# Substitutions in a minibinder against a Rhodococcus sigma factor

The target is an ECF-subfamily RNA polymerase sigma-70 factor from Rhodococcus.

Target sequence: MRSSPFGALDTLADTAATGDRDAARHLLDIVWPILVRRCRAELDSTTADSVATAVSSTALRAFPHRRPPQQPLLRVLEATTNSMIDRTGAADPTSRKPGPLAALPGTQREVLILRLVVGLSVDDTATSLGRTSAEVLLDQHRALQKLREIGIPRERLPPSRR

Starting binder sequence: MSSISEESVRNEFEEIAEVFLKFPGLISLKGVKYLVLEAVSIYPDKKELFKEFKEIVLKVKKELGSDVDVSELLKEFE

Predicted structure:
Amino acid sequence: MRSSPFGALDTLADTAATGDRDAARHLLDIVWPILVRRCRAELDSTTADSVATAVSSTALRAFPHRRPPQQPLLRVLEATTNSMIDRTGAADPTSRKPGPLAALPGTQREVLILRLVVGLSVDDTATSLGRTSAEVLLDQHRALQKLREIGIPRERLPPSRR
Amino acid sequence: MSSISEESVRNEFEEIAEVFLKFPGLISLKGVKYLVLEAVSIYPDKKELFKEFKEIVLKVKKELGSDVDVSELLKEFE
């Protein structure tokens, strides 16, 4: 039976915090591509990579000292990433990547990015967002519908003439 | 608990194909592959669903008049 590649992620993070350099490198090998893809969905590449670095440093340093209620590392990473993307974009709007993702409501945008840009399973996406798999699937559908609407000109609905 | 009907799955495939073609580079090939594989997991005819997804991509490409290169995408489902 296939297990999630992230099923042992929390344990790996705790092991890395003891000073185990192999665990730390293994953890970063798993986490880094996820963070980079997540950040590059919303920020220019240079800024995105800087944010991904900051998120990995902040979240991985804090995670072994987490307090109840305990959250999985995936949740901590996404919450931290989302917060840093928002602050970075507010401080420097030119760092934001233009495009259709910016038009999506926040949760729908996050679901679409994690599912289809990063490529996480429904279950891992749900874990990252602190939501149910059913909620993820619903928001995925809504996000795709919104993107279809943005990319299709409103057909001949004439404005009211006066 | 069921299940998304085959028509619902085909409608979702059209949504994915349209977004992929209208916004090149937005959706990763890995993301598309996960979605299609999850749809296949609830249907016994995996090969048929892969064929249908490829046909839908080509249909939508023609409808949009898109010149986006879909060859790498189609290879994921061979």

All structures and binding effects described here are computed, not measured.

## L26M and L35N

Binder L26, in a loop, rests against target L101, while L35, in helix 2, touches target L116. Replacing them with methionine and asparagine is predicted to improve binding greatly, and this variant becomes the current lead.

M26 reaches target P100 as well as L101. N35 keeps the L116 contact and hydrogen-bonds to target Q140 and to both the side chain and backbone of R115. Satisfying these polar groups may explain the gain, although the two substitutions are not separated here.

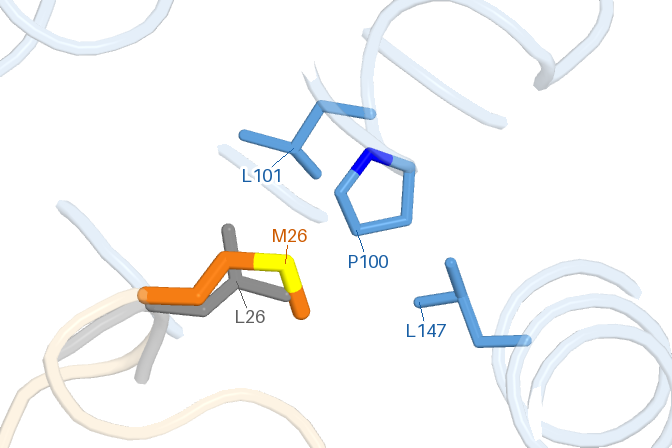
L26M near target P100, L101 and L147, with the old side chain gray, the new one orange and target residues blue. Here and below, any dashes link polar atoms that lie close in one sampled model; the text counts only contacts that most of the models share.

## L29P and G31A

In binder helix 2, L29 has no lasting target contact, and G31 grazes target R115, L116 and G119. The variant is superior by the score, so both substitutions join the current lead.

A31 settles against target L116, while P29 stays off the interface. Binder E38 gains contact with target V122, and binder S28 loses one hydrogen bond to L116. The added methyl group may fill a small gap, and both substitutions could steady the start of the helix.

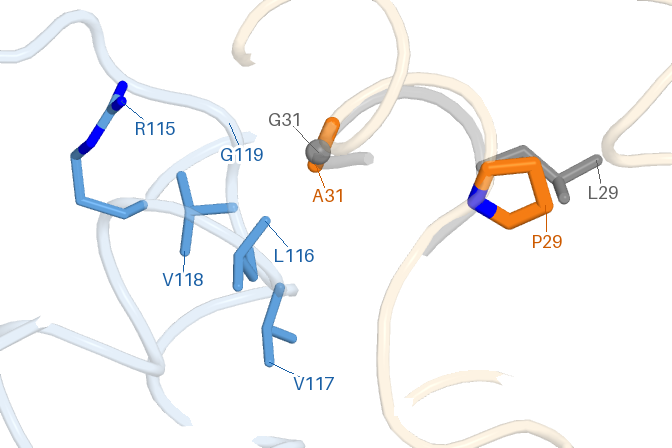
G31A and L29P, with target residues R115 through G119.

## K22W and N35K

Binder K22, in helix 1, hydrogen-bonds to the target backbone at R148 and I150; N35 bonds to target R115 and Q140. These substitutions are predicted to be severely damaging.

No reliable binding arrangement emerges. Lysine may be repelled by the positive R115, but the bulky tryptophan could also contribute.

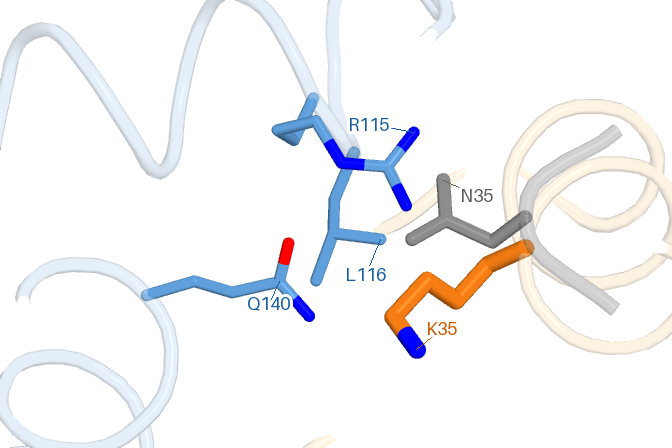
N35K with target R115, L116 and Q140.

## V19W and F23Y

V19 in binder helix 1 meets target L144 and L147, and F23 in the following loop touches target P100, L147 and I150. Enlarging both is expected to reduce affinity sharply.

The binder cannot be placed with confidence. This hydrophobic patch may lack room for tryptophan or a partner for the tyrosine hydroxyl.

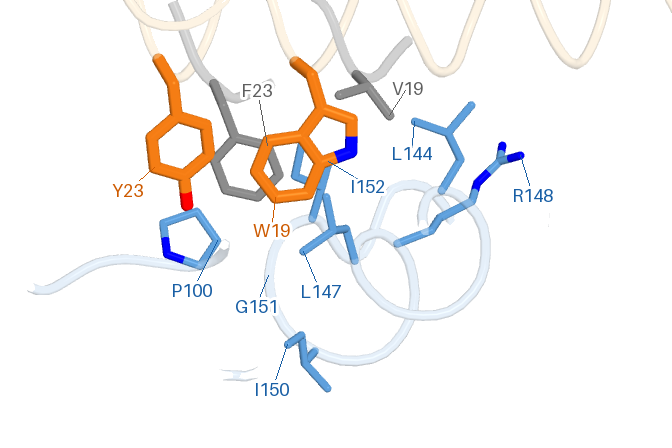
V19W and F23Y with target P100, L144, L147 and I150.

## S28N and Y34N

Binder loop residue S28 pairs its backbone with that of target L116 and touches V117. Y34, in helix 2, leans on target R2. Asparagine at both sites is predicted to be tolerated, without displacing the current lead.

N28 keeps the serine's contacts and adds a hydrogen bond to the V117 backbone. N34 only brushes target G119, and binder M26 loses target P100, so gains and losses may cancel.

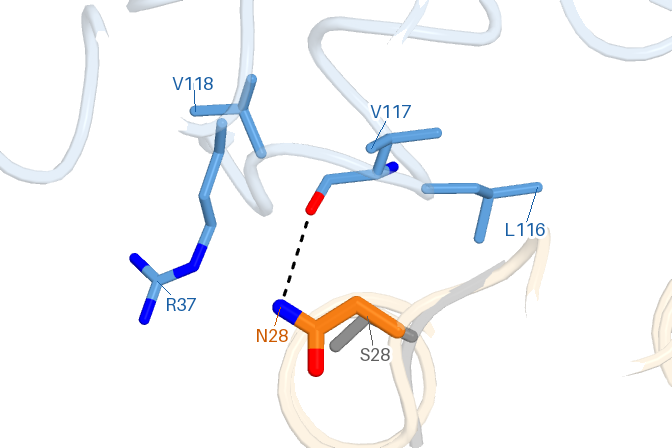
S28N with target R37, L116, V117 and V118.

## F20Y and S28N

F20, in binder helix 1, makes no consistent target contact, while S28 adjoins target L116 and V117. The variant is about level with the current lead by the score and is not kept.

Y20 remains off the interface, and N28 again bonds to the V117 backbone. That extra bond seems to add little, perhaps because it merely replaces one to water.

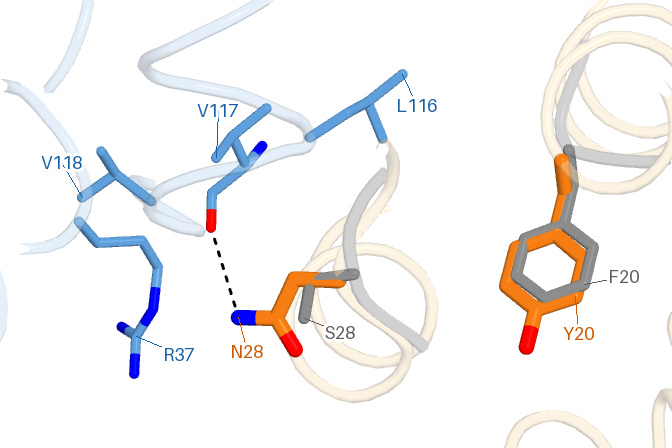
S28N and F20Y, with target R37, L116, V117 and V118.

## M26F and Y34N

Binder M26 lies against target P100 and L101, and Y34 against target R2. This pair of substitutions is predicted to impair binding.

F26 keeps L101 but trades P100 for target L112, and N34 scarcely reaches target G119. Because Y34N is tolerated alongside S28N, the rigid ring at 26 is the likelier cause.

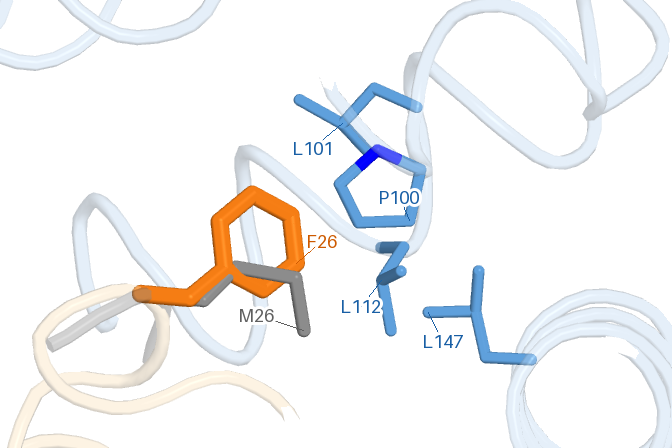
M26F with target P100, L101, L112 and L147.

## K22L and E48K

Binder K22 bonds to the backbone of target R148 and I150, whereas E48, in helix 3, has no stable target contact. Predicted affinity hardly changes, and the current lead stands.

L22 lies against target G151 and I152, and K48 finds no partner. Binder F23 and M26 gain target G151 and L147, respectively. Added packing may offset the lost hydrogen bonds.

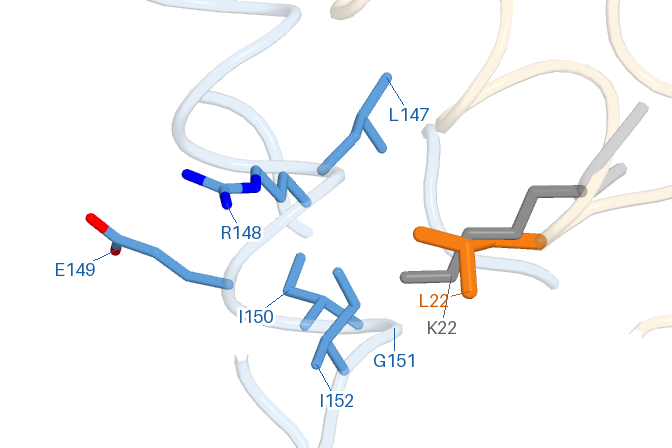
K22L with target residues L147 through I152.

## S28E and N35R

Binder S28 holds the backbone of target L116, and N35 bridges target R115 and Q140. The charged variant is far inferior by the score.

The binder shifts, E28 disengages, and contacts with target P100, H141 and L144 are lost. R35 touches target R115 and G119, bringing two positive charges together, which plausibly contributes to the disruption.

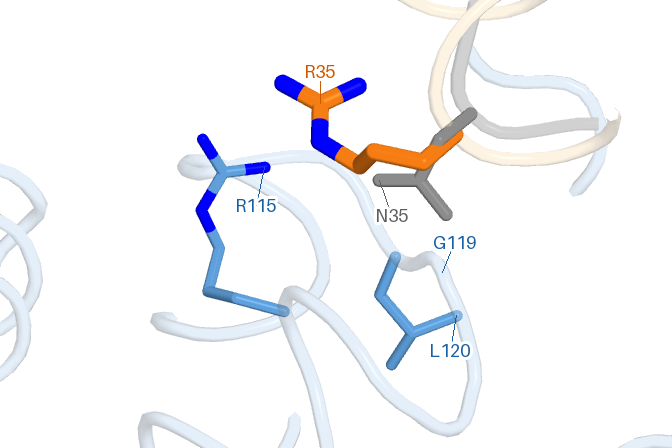
N35R with target R115, G119 and L120, the old binder overlaid on the new pose.

## V19A and F23N

Together, binder V19 and F23 cover target P100, L144, L147 and I150. Substituting alanine and asparagine is predicted to impair binding severely.

The modelled placement becomes too uncertain to assign contacts. Stripping away nonpolar surface probably removes an anchor, though either substitution could dominate.

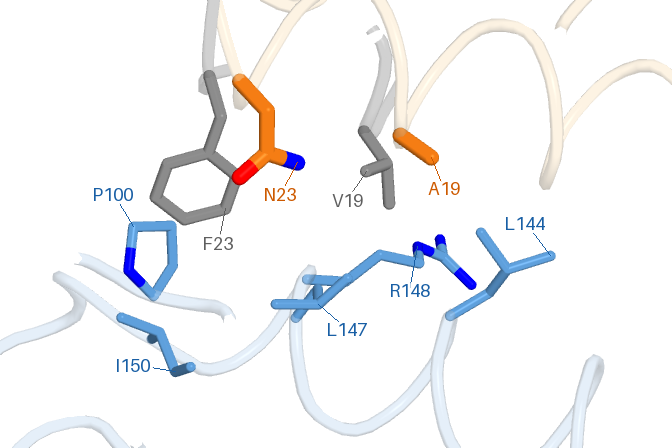
F23N and V19A laid onto the earlier design's pose, with target P100, L144, L147 and I150.

## E12S and E15N

In binder helix 1, E12 hydrogen-bonds to target Q140, while E15 bonds to target H141 and touches L144 and Q145. Removing both charges is predicted to be tolerated, and the current lead is unchanged.

S12 loses touch with the target, but N15 keeps L144 and bonds to target R148. This polar edge appears to accept alternative pairings.

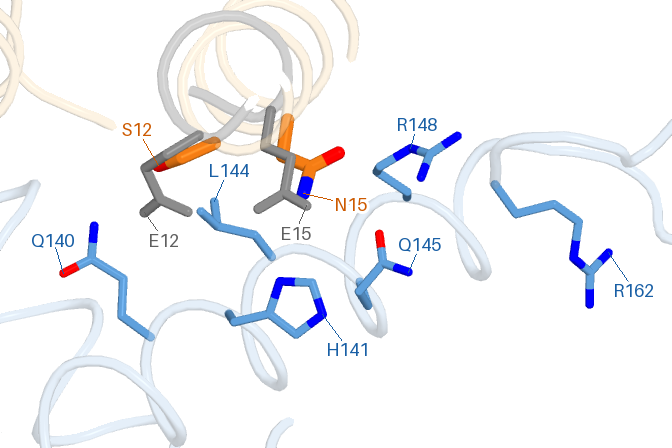
E15N and E12S with target Q140, H141, L144, Q145 and R148.

## V32W and Y34Q

In binder helix 2, V32 just reaches target L116, and Y34 contacts target R2. The variant is expected to leave affinity about the same and is set aside.

W32 still only skims L116, as Q34 does target G119. New packing on target L116, V117 and L147 by other binder residues may balance losses that include two hydrogen bonds from binder N35.

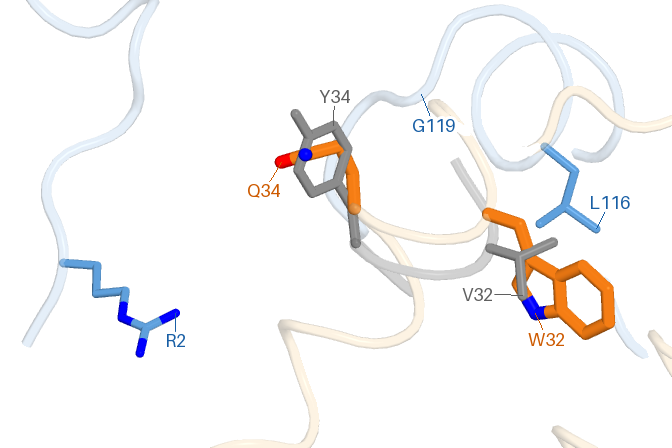
Y34Q and V32W with target R2, L116 and G119.

## E15D and M26A

Binder E15 contacts target H141, L144 and Q145, and M26 covers target P100 and L101. Shortening both is neutral by the score, so the current lead stays.

D15 forms a salt bridge with target R148 and a hydrogen bond with Q145. These may compensate for A26 making only faint contact and binder N35 losing its bonds to target R115.

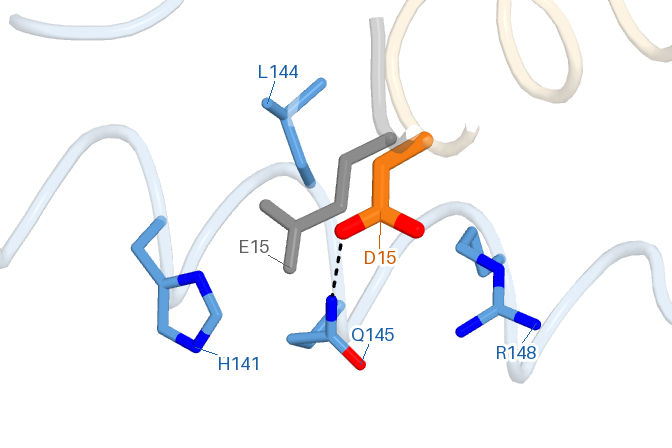
E15D with target H141, L144, Q145 and R148.

## E12V and E38Y

Binder E12 bonds to target Q140. E38, in helix 2, forms a salt bridge with target R115, touches S121 and V122, and bonds to the V122 backbone. The substitutions are expected to reduce affinity.

V12 has no persistent contact, and Y38 lies against target V122 and L137 without the glutamate's polar links. Since E12S is tolerated alongside E15N, losing E38 is the more probable cause.

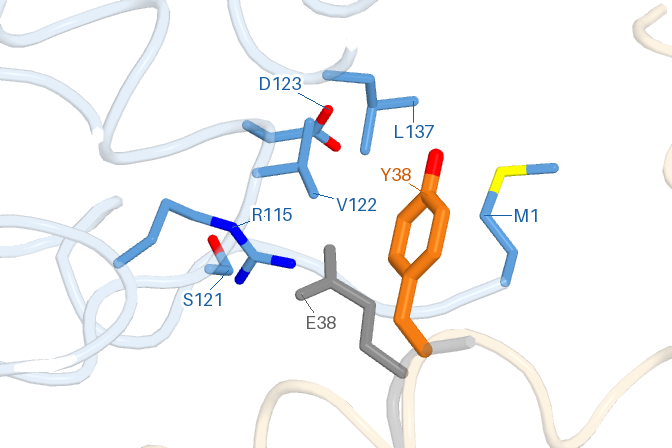
E38Y with target R115, S121, V122 and L137.

## K22A and M26W

Binder K22 reaches the backbone of target R148 and I150, and M26 sits on target P100 and L101. This variant is inferior by the score.

A22 touches target G151 and I152, W26 spreads across target K97 through L101, and binder E14 and E18 gain salt bridges to target R161. Binder E38 loses its packing against target V122, but the contacts do not readily explain the decline. As with F26, an aromatic ring may fit awkwardly.

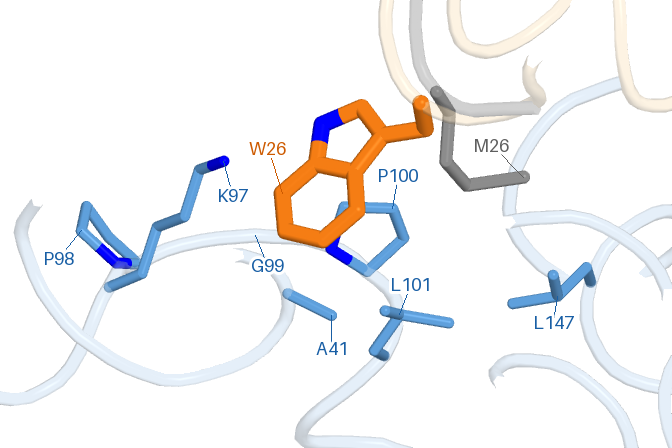
M26W with target K97 through L101 and L147.

## M26L and S41M

Binder M26, beside target P100 and L101, reverts to leucine, and S41 in helix 2, which touches target M1, becomes methionine. The pair is predicted to be tolerated but is not carried forward.

L26 keeps both contacts, while M41 makes no steady one. Leucine's adequacy here suggests that N35 supplies most of the first variant's gain.

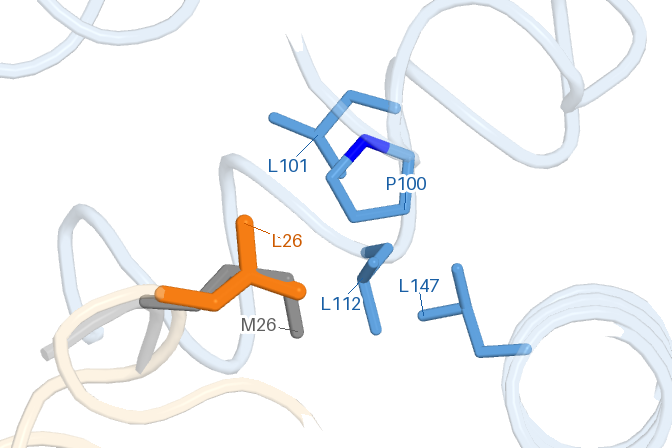
M26L with target P100, L101, L112 and L147.

## E12D and Y34P

Binder E12 pairs with target Q140, and Y34 rests on target R2. Aspartate and proline at these sites are predicted to be damaging.

The binder moves: D12 meets target H141 and L144, P34 hardly contacts target R115, and binder V19 loses L144. Other replacements of Y34 can be tolerated, so proline may be distorting helix 2, though D12 could share responsibility.

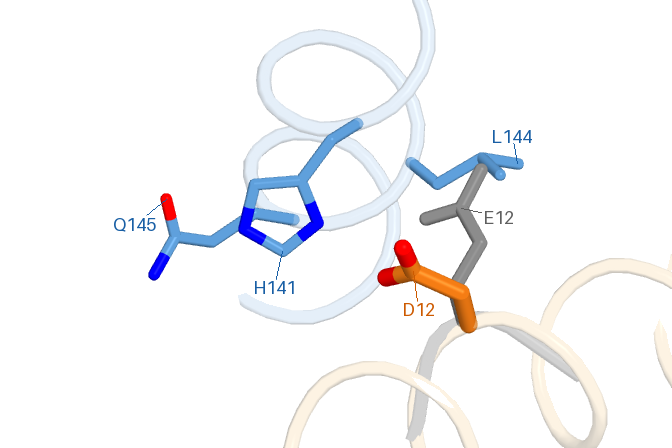
E12D with target H141, L144 and Q145, the old binder overlaid on the new pose.

## I27L and N35E

Binder loop residue I27 touches target L116, as does N35, which also bonds to target R115 and Q140. The variant is expected to reduce affinity greatly.

No dependable pose is found. Despite a charge that complements R115, glutamate is longer than asparagine and cannot donate a hydrogen bond to the backbone, which may matter here. Altered branching at 27 could also contribute.

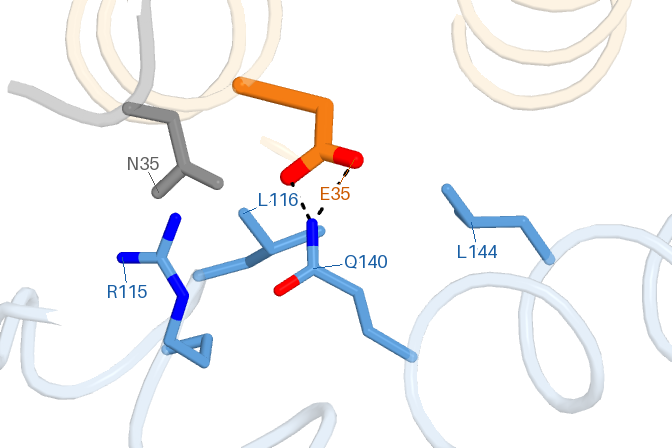
N35E with target R115, L116, Q140 and L144.

## The final design and what the target favors

The best design carries L26M, L29P, G31A and L35N. It is far superior to the start by the score, and its interface is predicted with confidence.

Final binder sequence: MSSISEESVRNEFEEIAEVFLKFPGMISPKAVKYNVLEAVSIYPDKKELFKEFKEIVLKVKKELGSDVDVSELLKEFE

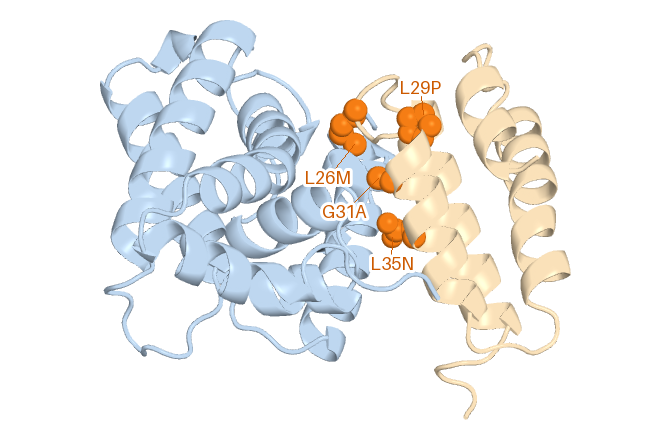
The final complex, with the target pale blue, the binder pale orange and side chains that differ from the start as orange spheres.

Because the substitutions come in pairs, preferences at single positions are inferences. The predictions favor hydrophobic side chains the size of binder V19 and F23 against target P100, L144, L147 and I150, with methionine or leucine at binder position 26. Around target L116, they favor keeping binder I27, the backbone hydrogen bond from position 28, and alanine at 31 together with proline at 29. Target R115 appears best served by a short, neutral amide at binder position 35 and an acidic side chain at 38.

Binder positions 12, 15, 22 and 34 allow some variation. The predictions argue against long charged residues at 35, aromatic rings at 26 or 38, proline at 34, and enlarging or shrinking 19 and 23 together.